Changes to a minibinder against a RelE/ParE family toxin

The target was a bacterial type II toxin-antitoxin system RelE/ParE family toxin.

Target sequence: MKKITVRFYKSSLGNEPVKDWLISLCRDDKRIIGEDIKMVEFGWPLGMPLVRKMDKDLWEVRSDITSREIARVMFTVKNGLMVLLHGFKKKSESTPPNDLKIAKDRRDRVLND

Starting binder sequence: MKIYEAEAVGLRVTLIVNDGKQTVSVSKPDGSPFTPAEEARAYRLYGGIISADADVDLDEFSDEEYEEYKQINDAARNLLAEYIADEEAQ

Backbone model:
């Protein structure tokens, strides 16, 4: 039985940026990230190495994808929903300040909505 | 408290779950401590698996180092999967 259920963040214009980002990835990367998100749905709350807490009510799923990259999907939790806020990938484990700001802004919109 | 263990690349990977909080560690199978050089190497290669504040750049790893990191990371993630499966069976 799932502990939380995934949902995509939706902008005021109806766009789902994480869904669009996932679609842009190759098949293997999508599969790896999807399996990791499923682990969070069934095991929440979780921590390292799969989930890093970034801020109050803000976490990221960390997936080792192809080409030696680490995919990051940042999310918040509200009312049993794992709302995916922002996705990106890079080769280091640090989260760039711009990506963190995007996720924080979207978290605030979800939690204040 | 739950404890899960595996071996990878001649090392022991341990997942401890206490009150829903997961901790991953890497150690020698015989229980002997890492030397300072071994500890520094372990932190450089596996720090991003065991610590939220480690900053690891996978591009800086040699092919051999990346394979070692990958096997340790896979082992840790498999232990998480075991924990989740146990919780589902409850």
């Amino acid at each position: 039985m799932k502990k939380i259920t995934v949902r995509f963040y939706k902008s005021s214009l109806g766009n789902e940026p994480v869904k669009d980002w996932l679609i842009s990835l190759c098949r293997d990367d999508k599969r790896i990230i999807g399996e990791d998100i499923k682990m969070v749905e069934f095991g929440w709350p979780l921590g390292m190495p799969l989930v890093r807490k970034m801020d109050k009510d803000l976490w990221e799923v960390r997936s080792d994808i192809t080409s030696r990259e680490i995919a990051r999907v940042m999310f918040t939790v509200k009312n049993g929903l794992m709302v995916l806020l922002h996705g990106f990938k890079k080769k280091s484990e640090s989260t760039p300040p711009n990506d963190l700001k995007i996720a924080k802004d979207r978290r605030d919109r979800v939690l204040n909505d | 408290m739950k404890i899960y263990e595996a071996e990878a690349v001649g090392l022991r990977v341990t997942l401890i779950v206490n009150d829903g909080k997961q901790t991953v560690s890497v150690s020698k199978p015989d229980g002997s401590p890492f030397t300072p050089a071994e500890e520094a190497r372990a932190y450089r290669l596996y720090g991003g698996i065991i610590s939220a504040d480690a900053d690891v750049d996978l591009d800086e790893f040699s092919d051999e180092e990346y394979e070692e990191y990958k096997q340790i990371n896979d082992a840790a993630r498999n232990l998480l999967a075991e924990y989740i499966a146990d919780e589902e069976a409850q």

Every structure and outcome described here was computed, and none was measured.

1. Changing binder leucine 80 to phenylalanine and isoleucine 84 to threonine, both in helix 2, was disfavored by the calculation relative to the starting design, which remained the parent sequence. Phe80 kept target Pro49 and added Met48. Ile84 had rested against target Met39, Phe42, Gly43 and Leu46, whereas Thr84 reached only Met39 and Gly43. A small polar side chain probably suited this hydrophobic patch poorly.

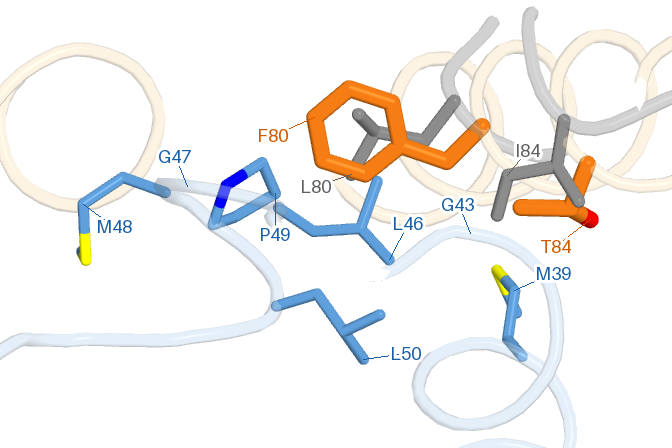
Leucine 80 to phenylalanine and isoleucine 84 to threonine, with old side chains gray, new ones orange, and target residues including Met39, Leu46 and Pro49 blue. Only one of the repeated predictions is pictured each time, with dashes for its possible hydrogen bonds; the text goes by what most predictions agree on, which may be fewer bonds.

2. Aspartate 59 to asparagine, serine 62 to leucine and isoleucine 84 to leucine were together predicted to be harmful. In the binder's loop, position 59 traded a salt bridge with target Lys91 for hydrogen bonds to the backbone of target Ser67 and Arg68, while position 62 stayed peripheral. Leu84 lost target Phe42 and Leu46 despite being hydrophobic, suggesting that shape also mattered.

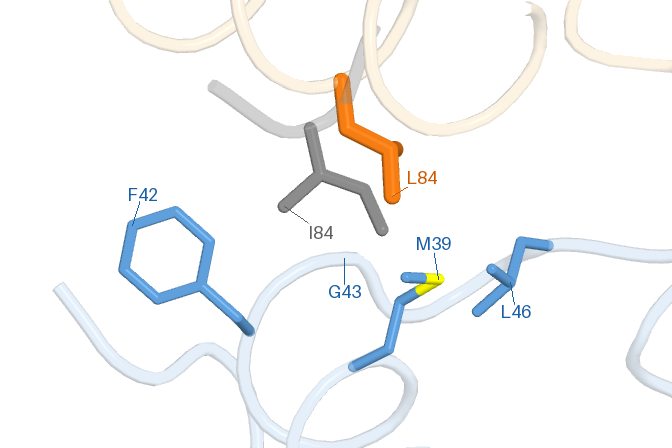
Isoleucine 84 to leucine beside target Met39, Phe42, Gly43 and Leu46.

3. The calculation strongly disfavored alanine 54 to leucine with arginine 77 to aspartate. In the parent sequence, Ala54 only grazed target Glu93, but Arg77 formed a salt bridge with target Asp36 and a hydrogen bond to the backbone of target Arg62. The variant could not be placed reliably, so repulsion between the new carboxylate and target Asp36 was only a plausible explanation.

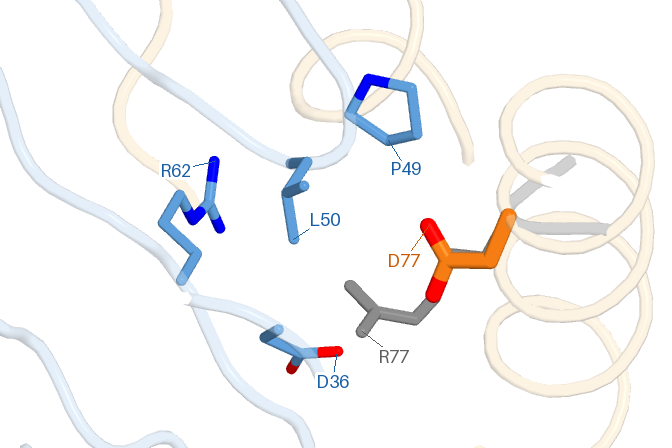
Arginine 77 to aspartate with target Asp36, Pro49, Leu50 and Arg62.

4. A variant with glutamine 22 to leucine and aspartate 63 to glutamate was disfavored. From strand 3, binder Gln22 had hydrogen-bonded to the backbone of target Pro45 and Gly47 while lying against Leu46. Leucine, which has no polar side-chain group, lost those bonds and only brushed target Leu46. Glu63 preserved the salt bridge with target Arg68, making position 22 the likelier cause.

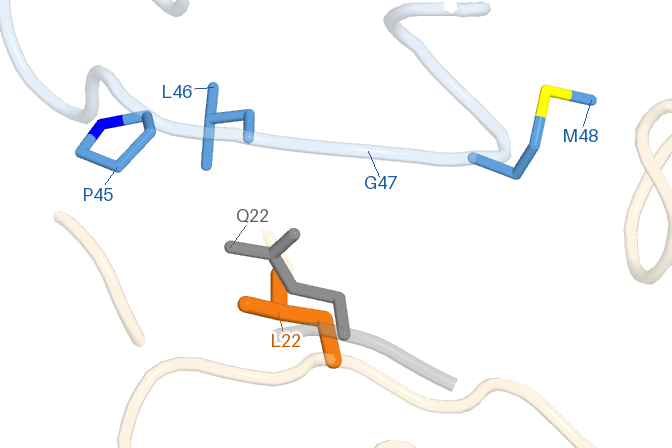
Glutamine 22 to leucine near target Pro45, Leu46 and Gly47.

5. Aspartate 57 to histidine with isoleucine 84 to valine was predicted to be helpful, and this variant became the parent sequence. Val84, branched near the backbone like isoleucine, gave up target Met39 but retained Phe42, Gly43 and Leu46. Position 57 still only skimmed target Lys91 and Ser92, and binder Asp59 lost its salt bridge. These contacts did not explain the gain.

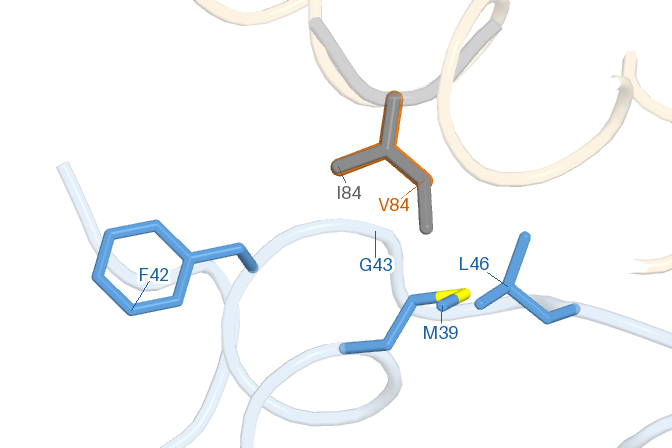
Isoleucine 84 to valine with target Met39, Phe42, Gly43 and Leu46.

6. The calculation favored isoleucine 50 to tyrosine, serine 62 to threonine and glutamate 88 to phenylalanine, and all three were carried forward. Phe88 lay against target Met1 and Phe42, replacing a hydrogen bond to the Met1 backbone with nonpolar contact. Position 50 made no lasting contact, and position 62 remained marginal. Binder His57 also settled against target Ser92, so the benefit had no single clear source.

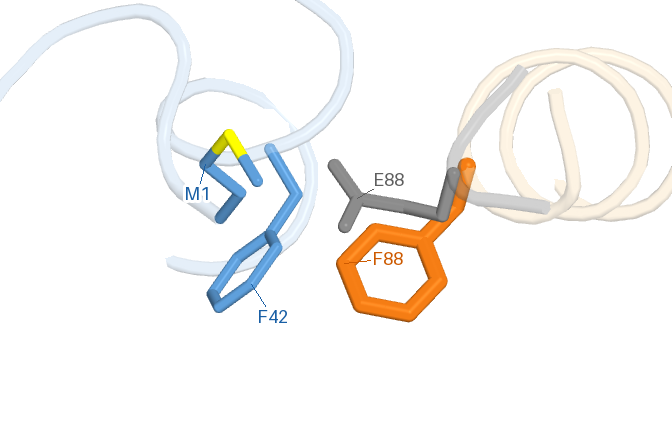
Glutamate 88 to phenylalanine beside target Met1 and Phe42.

7. Glutamine 22 to leucine with lysine 70 to tyrosine was predicted to be very harmful. Leu22 touched target Leu46 but again lacked the hydrogen bonds to the neighboring backbone. In helix 2, Lys70 had formed a salt bridge with target Asp64, which the uncharged tyrosine scarcely reached. Losing polar anchors at two separate sites may have accounted for the large penalty.

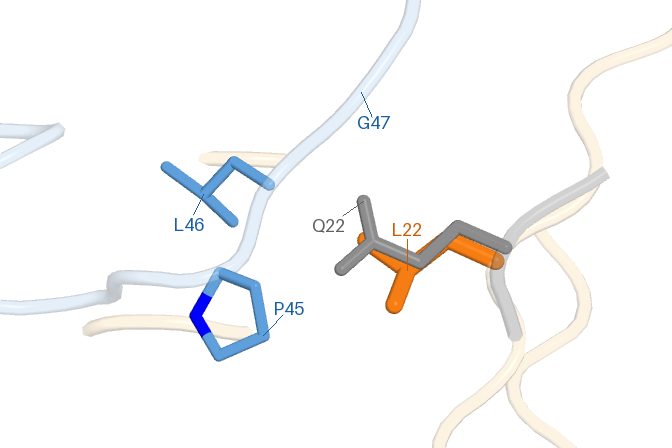
Glutamine 22 to leucine with target Pro45, Leu46 and Gly47.

8. Alanine 54 to threonine, histidine 57 to glutamine and leucine 58 to tyrosine were disfavored as a group. Tyr58 kept target Ile70 and the backbone bond with Lys91, left Arg68, and added Ser92 and a hydrogen bond to Glu93. However, Gln57 loosened from target Ser92, binder Asp55 lost target Ser94, and Thr54 made only glancing contact. The new contacts apparently did not compensate for disturbing the rest of the loop.

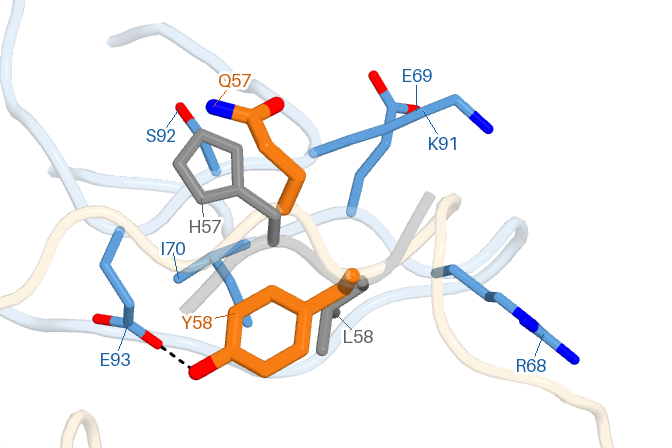
Leucine 58 to tyrosine and histidine 57 to glutamine near target Ile70, Lys91, Ser92 and Glu93.

9. Changing glutamine 22 to aspartate and tyrosine 66 to arginine was strongly disfavored. Asp22 kept a hydrogen bond to the backbone of target Gly47 but not Pro45, consistent with a carboxylate being unable to donate one. Tyr66 had leaned on target Arg68, and Arg66 placed a probably repulsive positive charge there. Binder Leu58 also lost its backbone bond with target Lys91.

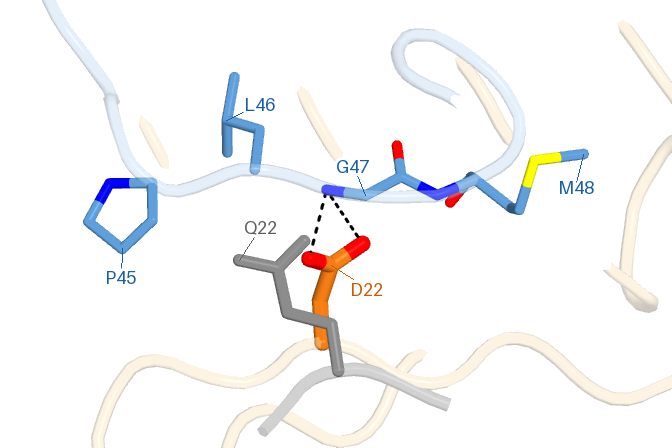
Glutamine 22 to aspartate beside target Pro45, Leu46 and Gly47.

10. Glycine 48 to arginine, aspartate 59 to glycine and arginine 77 to phenylalanine were predicted to be very harmful. Arg48, in helix 1, gained a salt bridge with target Asp64 but approached the like charge of target Arg62. Phe77 met target Pro49 and Leu50 without replacing the bonds to Asp36 and Arg62. Gly59 left target Lys91, and the loop lost its backbone pairing with target Lys91 and Glu93, perhaps through added flexibility.

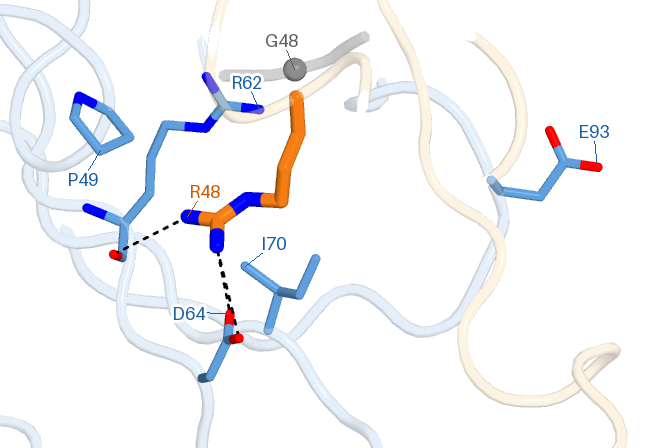
Glycine 48 to arginine with target Pro49, Arg62 and Asp64.

11. The calculation disfavored histidine 57 to aspartate with tyrosine 66 to tryptophan. Restoring the original aspartate removed the contact with target Ser92, and binder Asp55 lost its hydrogen bond to the backbone of target Ser94. Trp66 rested on target Arg68 as tyrosine had. The visible losses lay in the loop, although the larger ring could also have contributed.

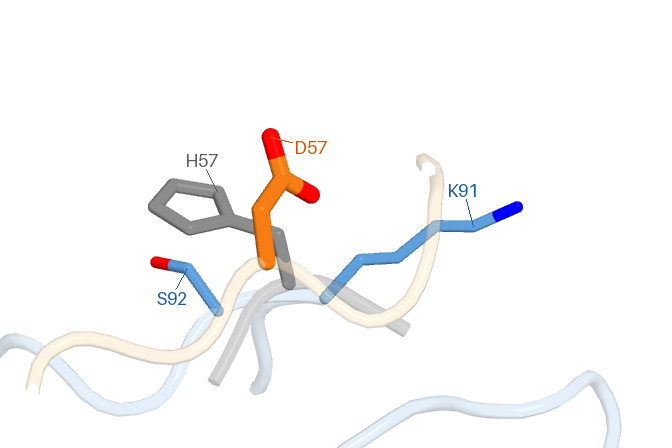
Histidine 57 to aspartate near target Lys91 and Ser92.

12. A variant combining alanine 52 to leucine, aspartate 59 to alanine and tyrosine 66 to asparagine was strongly disfavored. Leu52 reached target Met48 but lost the backbone hydrogen bond to target Arg52, possibly because its bulk shifted the loop. Ala59 no longer met target Lys91, and Asn66 stayed against target Arg68 without offering it an aromatic face.

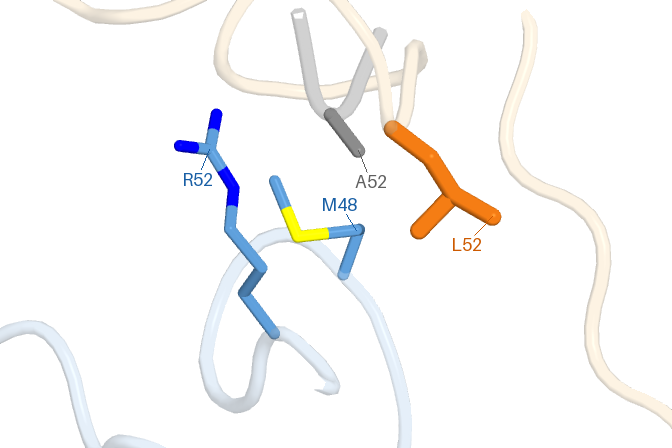
Alanine 52 to leucine beside target Met48 and Arg52.

13. Valine 56 to phenylalanine with asparagine 73 to glutamate was predicted to be very harmful. Phe56 retained backbone pairing with target Glu93 but lost the packing and the additional hydrogen bond to that residue. Binder Asn73 had hydrogen-bonded to target Asp64, whereas Glu73 set a negative charge beside it, probably turning an attraction into a repulsion.

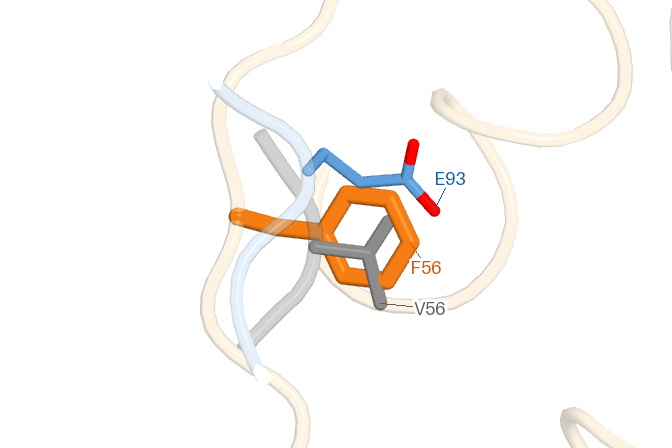
Valine 56 to phenylalanine with target Glu93.

14. The calculation strongly disfavored aspartate 55 to proline with valine 84 to leucine. Asp55 had hydrogen-bonded to the backbone of target Glu93 and Ser94, while proline, rigid and lacking a carboxylate, made no persistent contact. Leu84 gained target Met39 but, as in variant 2, missed Phe42. Binder Tyr83 also lost target Leu46, so either region could have contributed.

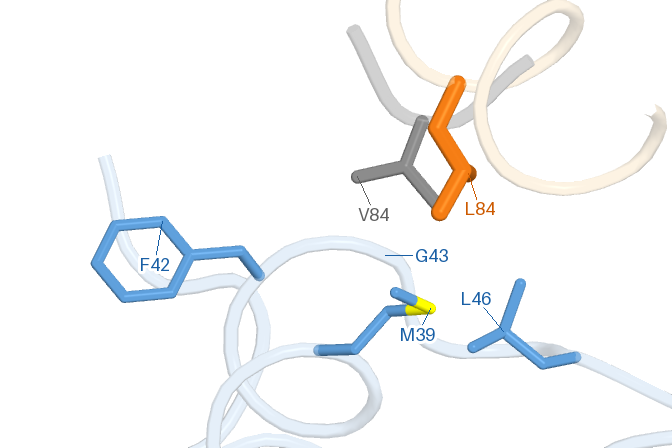
Valine 84 to leucine near target Met39, Phe42, Gly43 and Leu46.

15. Isoleucine 49 to tryptophan, valine 56 to histidine and valine 84 to phenylalanine were strongly disfavored. The original side chains had fitted against target Pro49, Glu93 and the Phe42 patch, respectively. Three larger rings may have crowded these sites, but no dependable model of the complex emerged to show this.

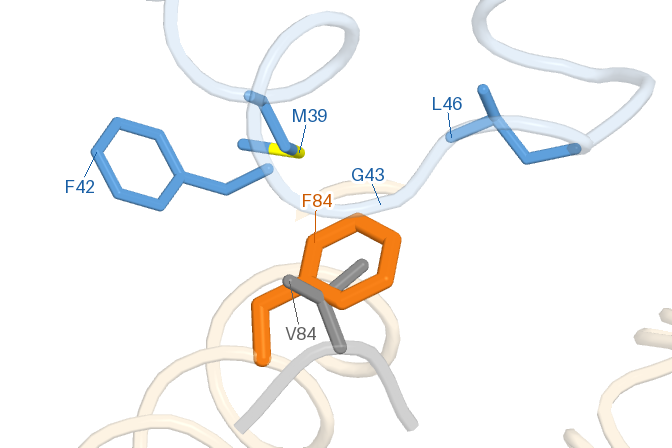
Valine 84 to phenylalanine with target Met39, Phe42, Gly43 and Leu46.

16. Isoleucine 49 to valine with phenylalanine 88 to alanine was favored and gave the new parent sequence. Ile49 had pressed against target Pro49, whereas Val49 only grazed target Met48 and Pro49. Ala88 gave up target Met1 and Phe42 altogether. The reduced contact did not explain the improvement, but it suggested that a ring at position 88 was dispensable.

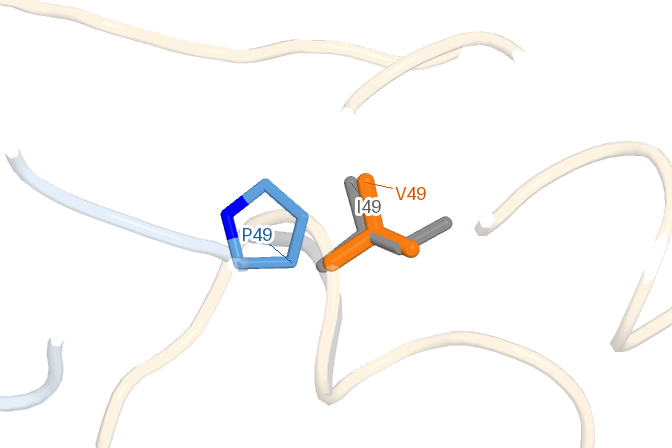
Isoleucine 49 to valine beside target Pro49.

17. Aspartate 63 to glutamate, alanine 76 to glutamate and arginine 77 to glutamine were predicted to be very harmful. The variant's position on the target was uncertain, leaving only the earlier contacts as a guide. Glutamine could not reproduce the salt bridge with target Asp36, and Glu76 introduced charge where alanine had met target Pro49. These seemed likelier causes than Glu63, which had kept its salt bridge in variant 4.

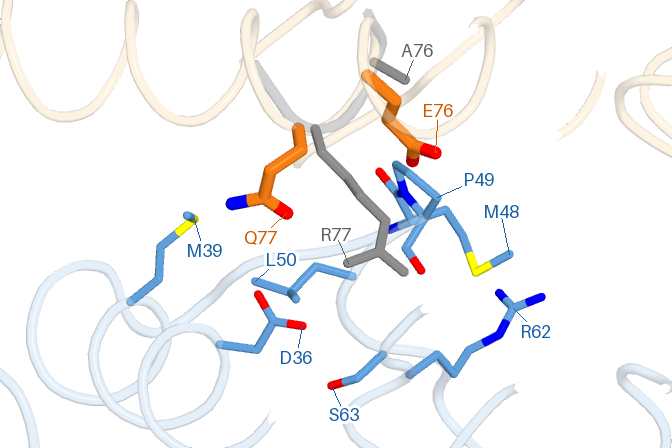
Arginine 77 to glutamine and alanine 76 to glutamate, laid onto the earlier design's pose, near target Asp36, Pro49 and Arg62.

18. Tyrosine 66 to tryptophan with lysine 70 to arginine was disfavored by the calculation. Trp66 stayed against target Arg68, and Arg70 kept the salt bridge with target Asp64. Elsewhere, binder Asp55 and Val56 each lost a hydrogen bond to target Glu93, and binder His57 left target Ser92. Even conservative changes in helix 2 thus appeared able to unsettle the loop.

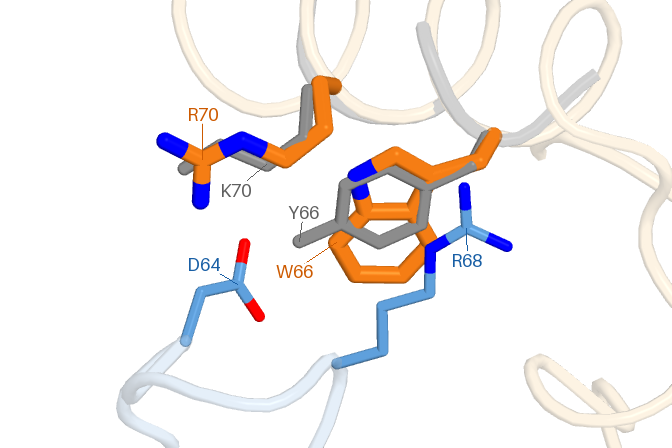
Tyrosine 66 to tryptophan and lysine 70 to arginine with target Asp64 and Arg68.

Variant 16 was the best design overall, strongly favored over the start and with a confidently predicted interface. It differed from the starting binder by carrying Val49, Tyr50, His57, Thr62, Val84 and Ala88.

Final binder sequence: MKIYEAEAVGLRVTLIVNDGKQTVSVSKPDGSPFTPAEEARAYRLYGGVYSADADVHLDEFTDEEYEEYKQINDAARNLLAEYVADEAAQ

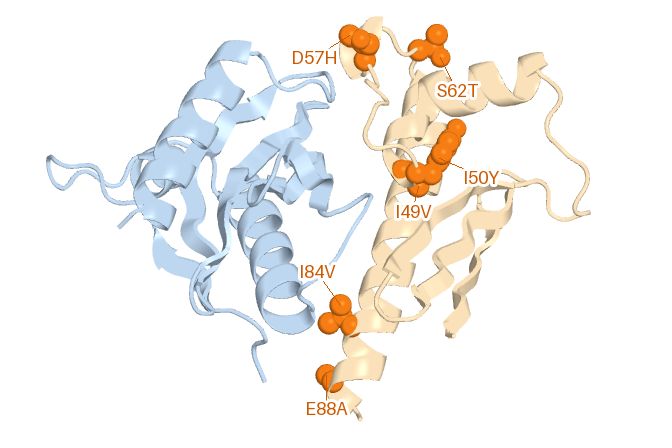
The whole final complex, with the target pale blue, the binder pale orange and side chains that differ from the start as orange spheres.

Because every variant combined changes, preferences at single positions were inferences. Along binder helix 2, the predictions favored complementary charges and hydrogen bonds: Arg77 for target Asp36 and the Arg62 backbone, Lys70 and a neutral Asn73 for target Asp64, and Tyr66 with an acidic residue at 63 for target Arg68. Binder Tyr69 also bonded to target Asp64 but was never varied. Every variant that replaced Arg77 was strongly disfavored, as were those adding a like charge beside target Arg62, Asp64 or Arg68.

At the target's hydrophobic patch, the predictions favored a compact, beta-branched, nonpolar residue at binder position 84 that reached target Phe42, Gly43 and Leu46. Variants with threonine, leucine or phenylalanine there were disfavored. Nearby, the preferred designs kept binder Gln22, whose amide could both donate and accept hydrogen bonds, and modest side chains at 49, 52 and 76.

The predictions also favored preserving binder Asp55, Val56, His57, Leu58 and Asp59 along target Lys91 to Ser94, with their backbone hydrogen bonds intact. They weighed against proline at 55, glycine at 59 and bulky rings at 56 or 58.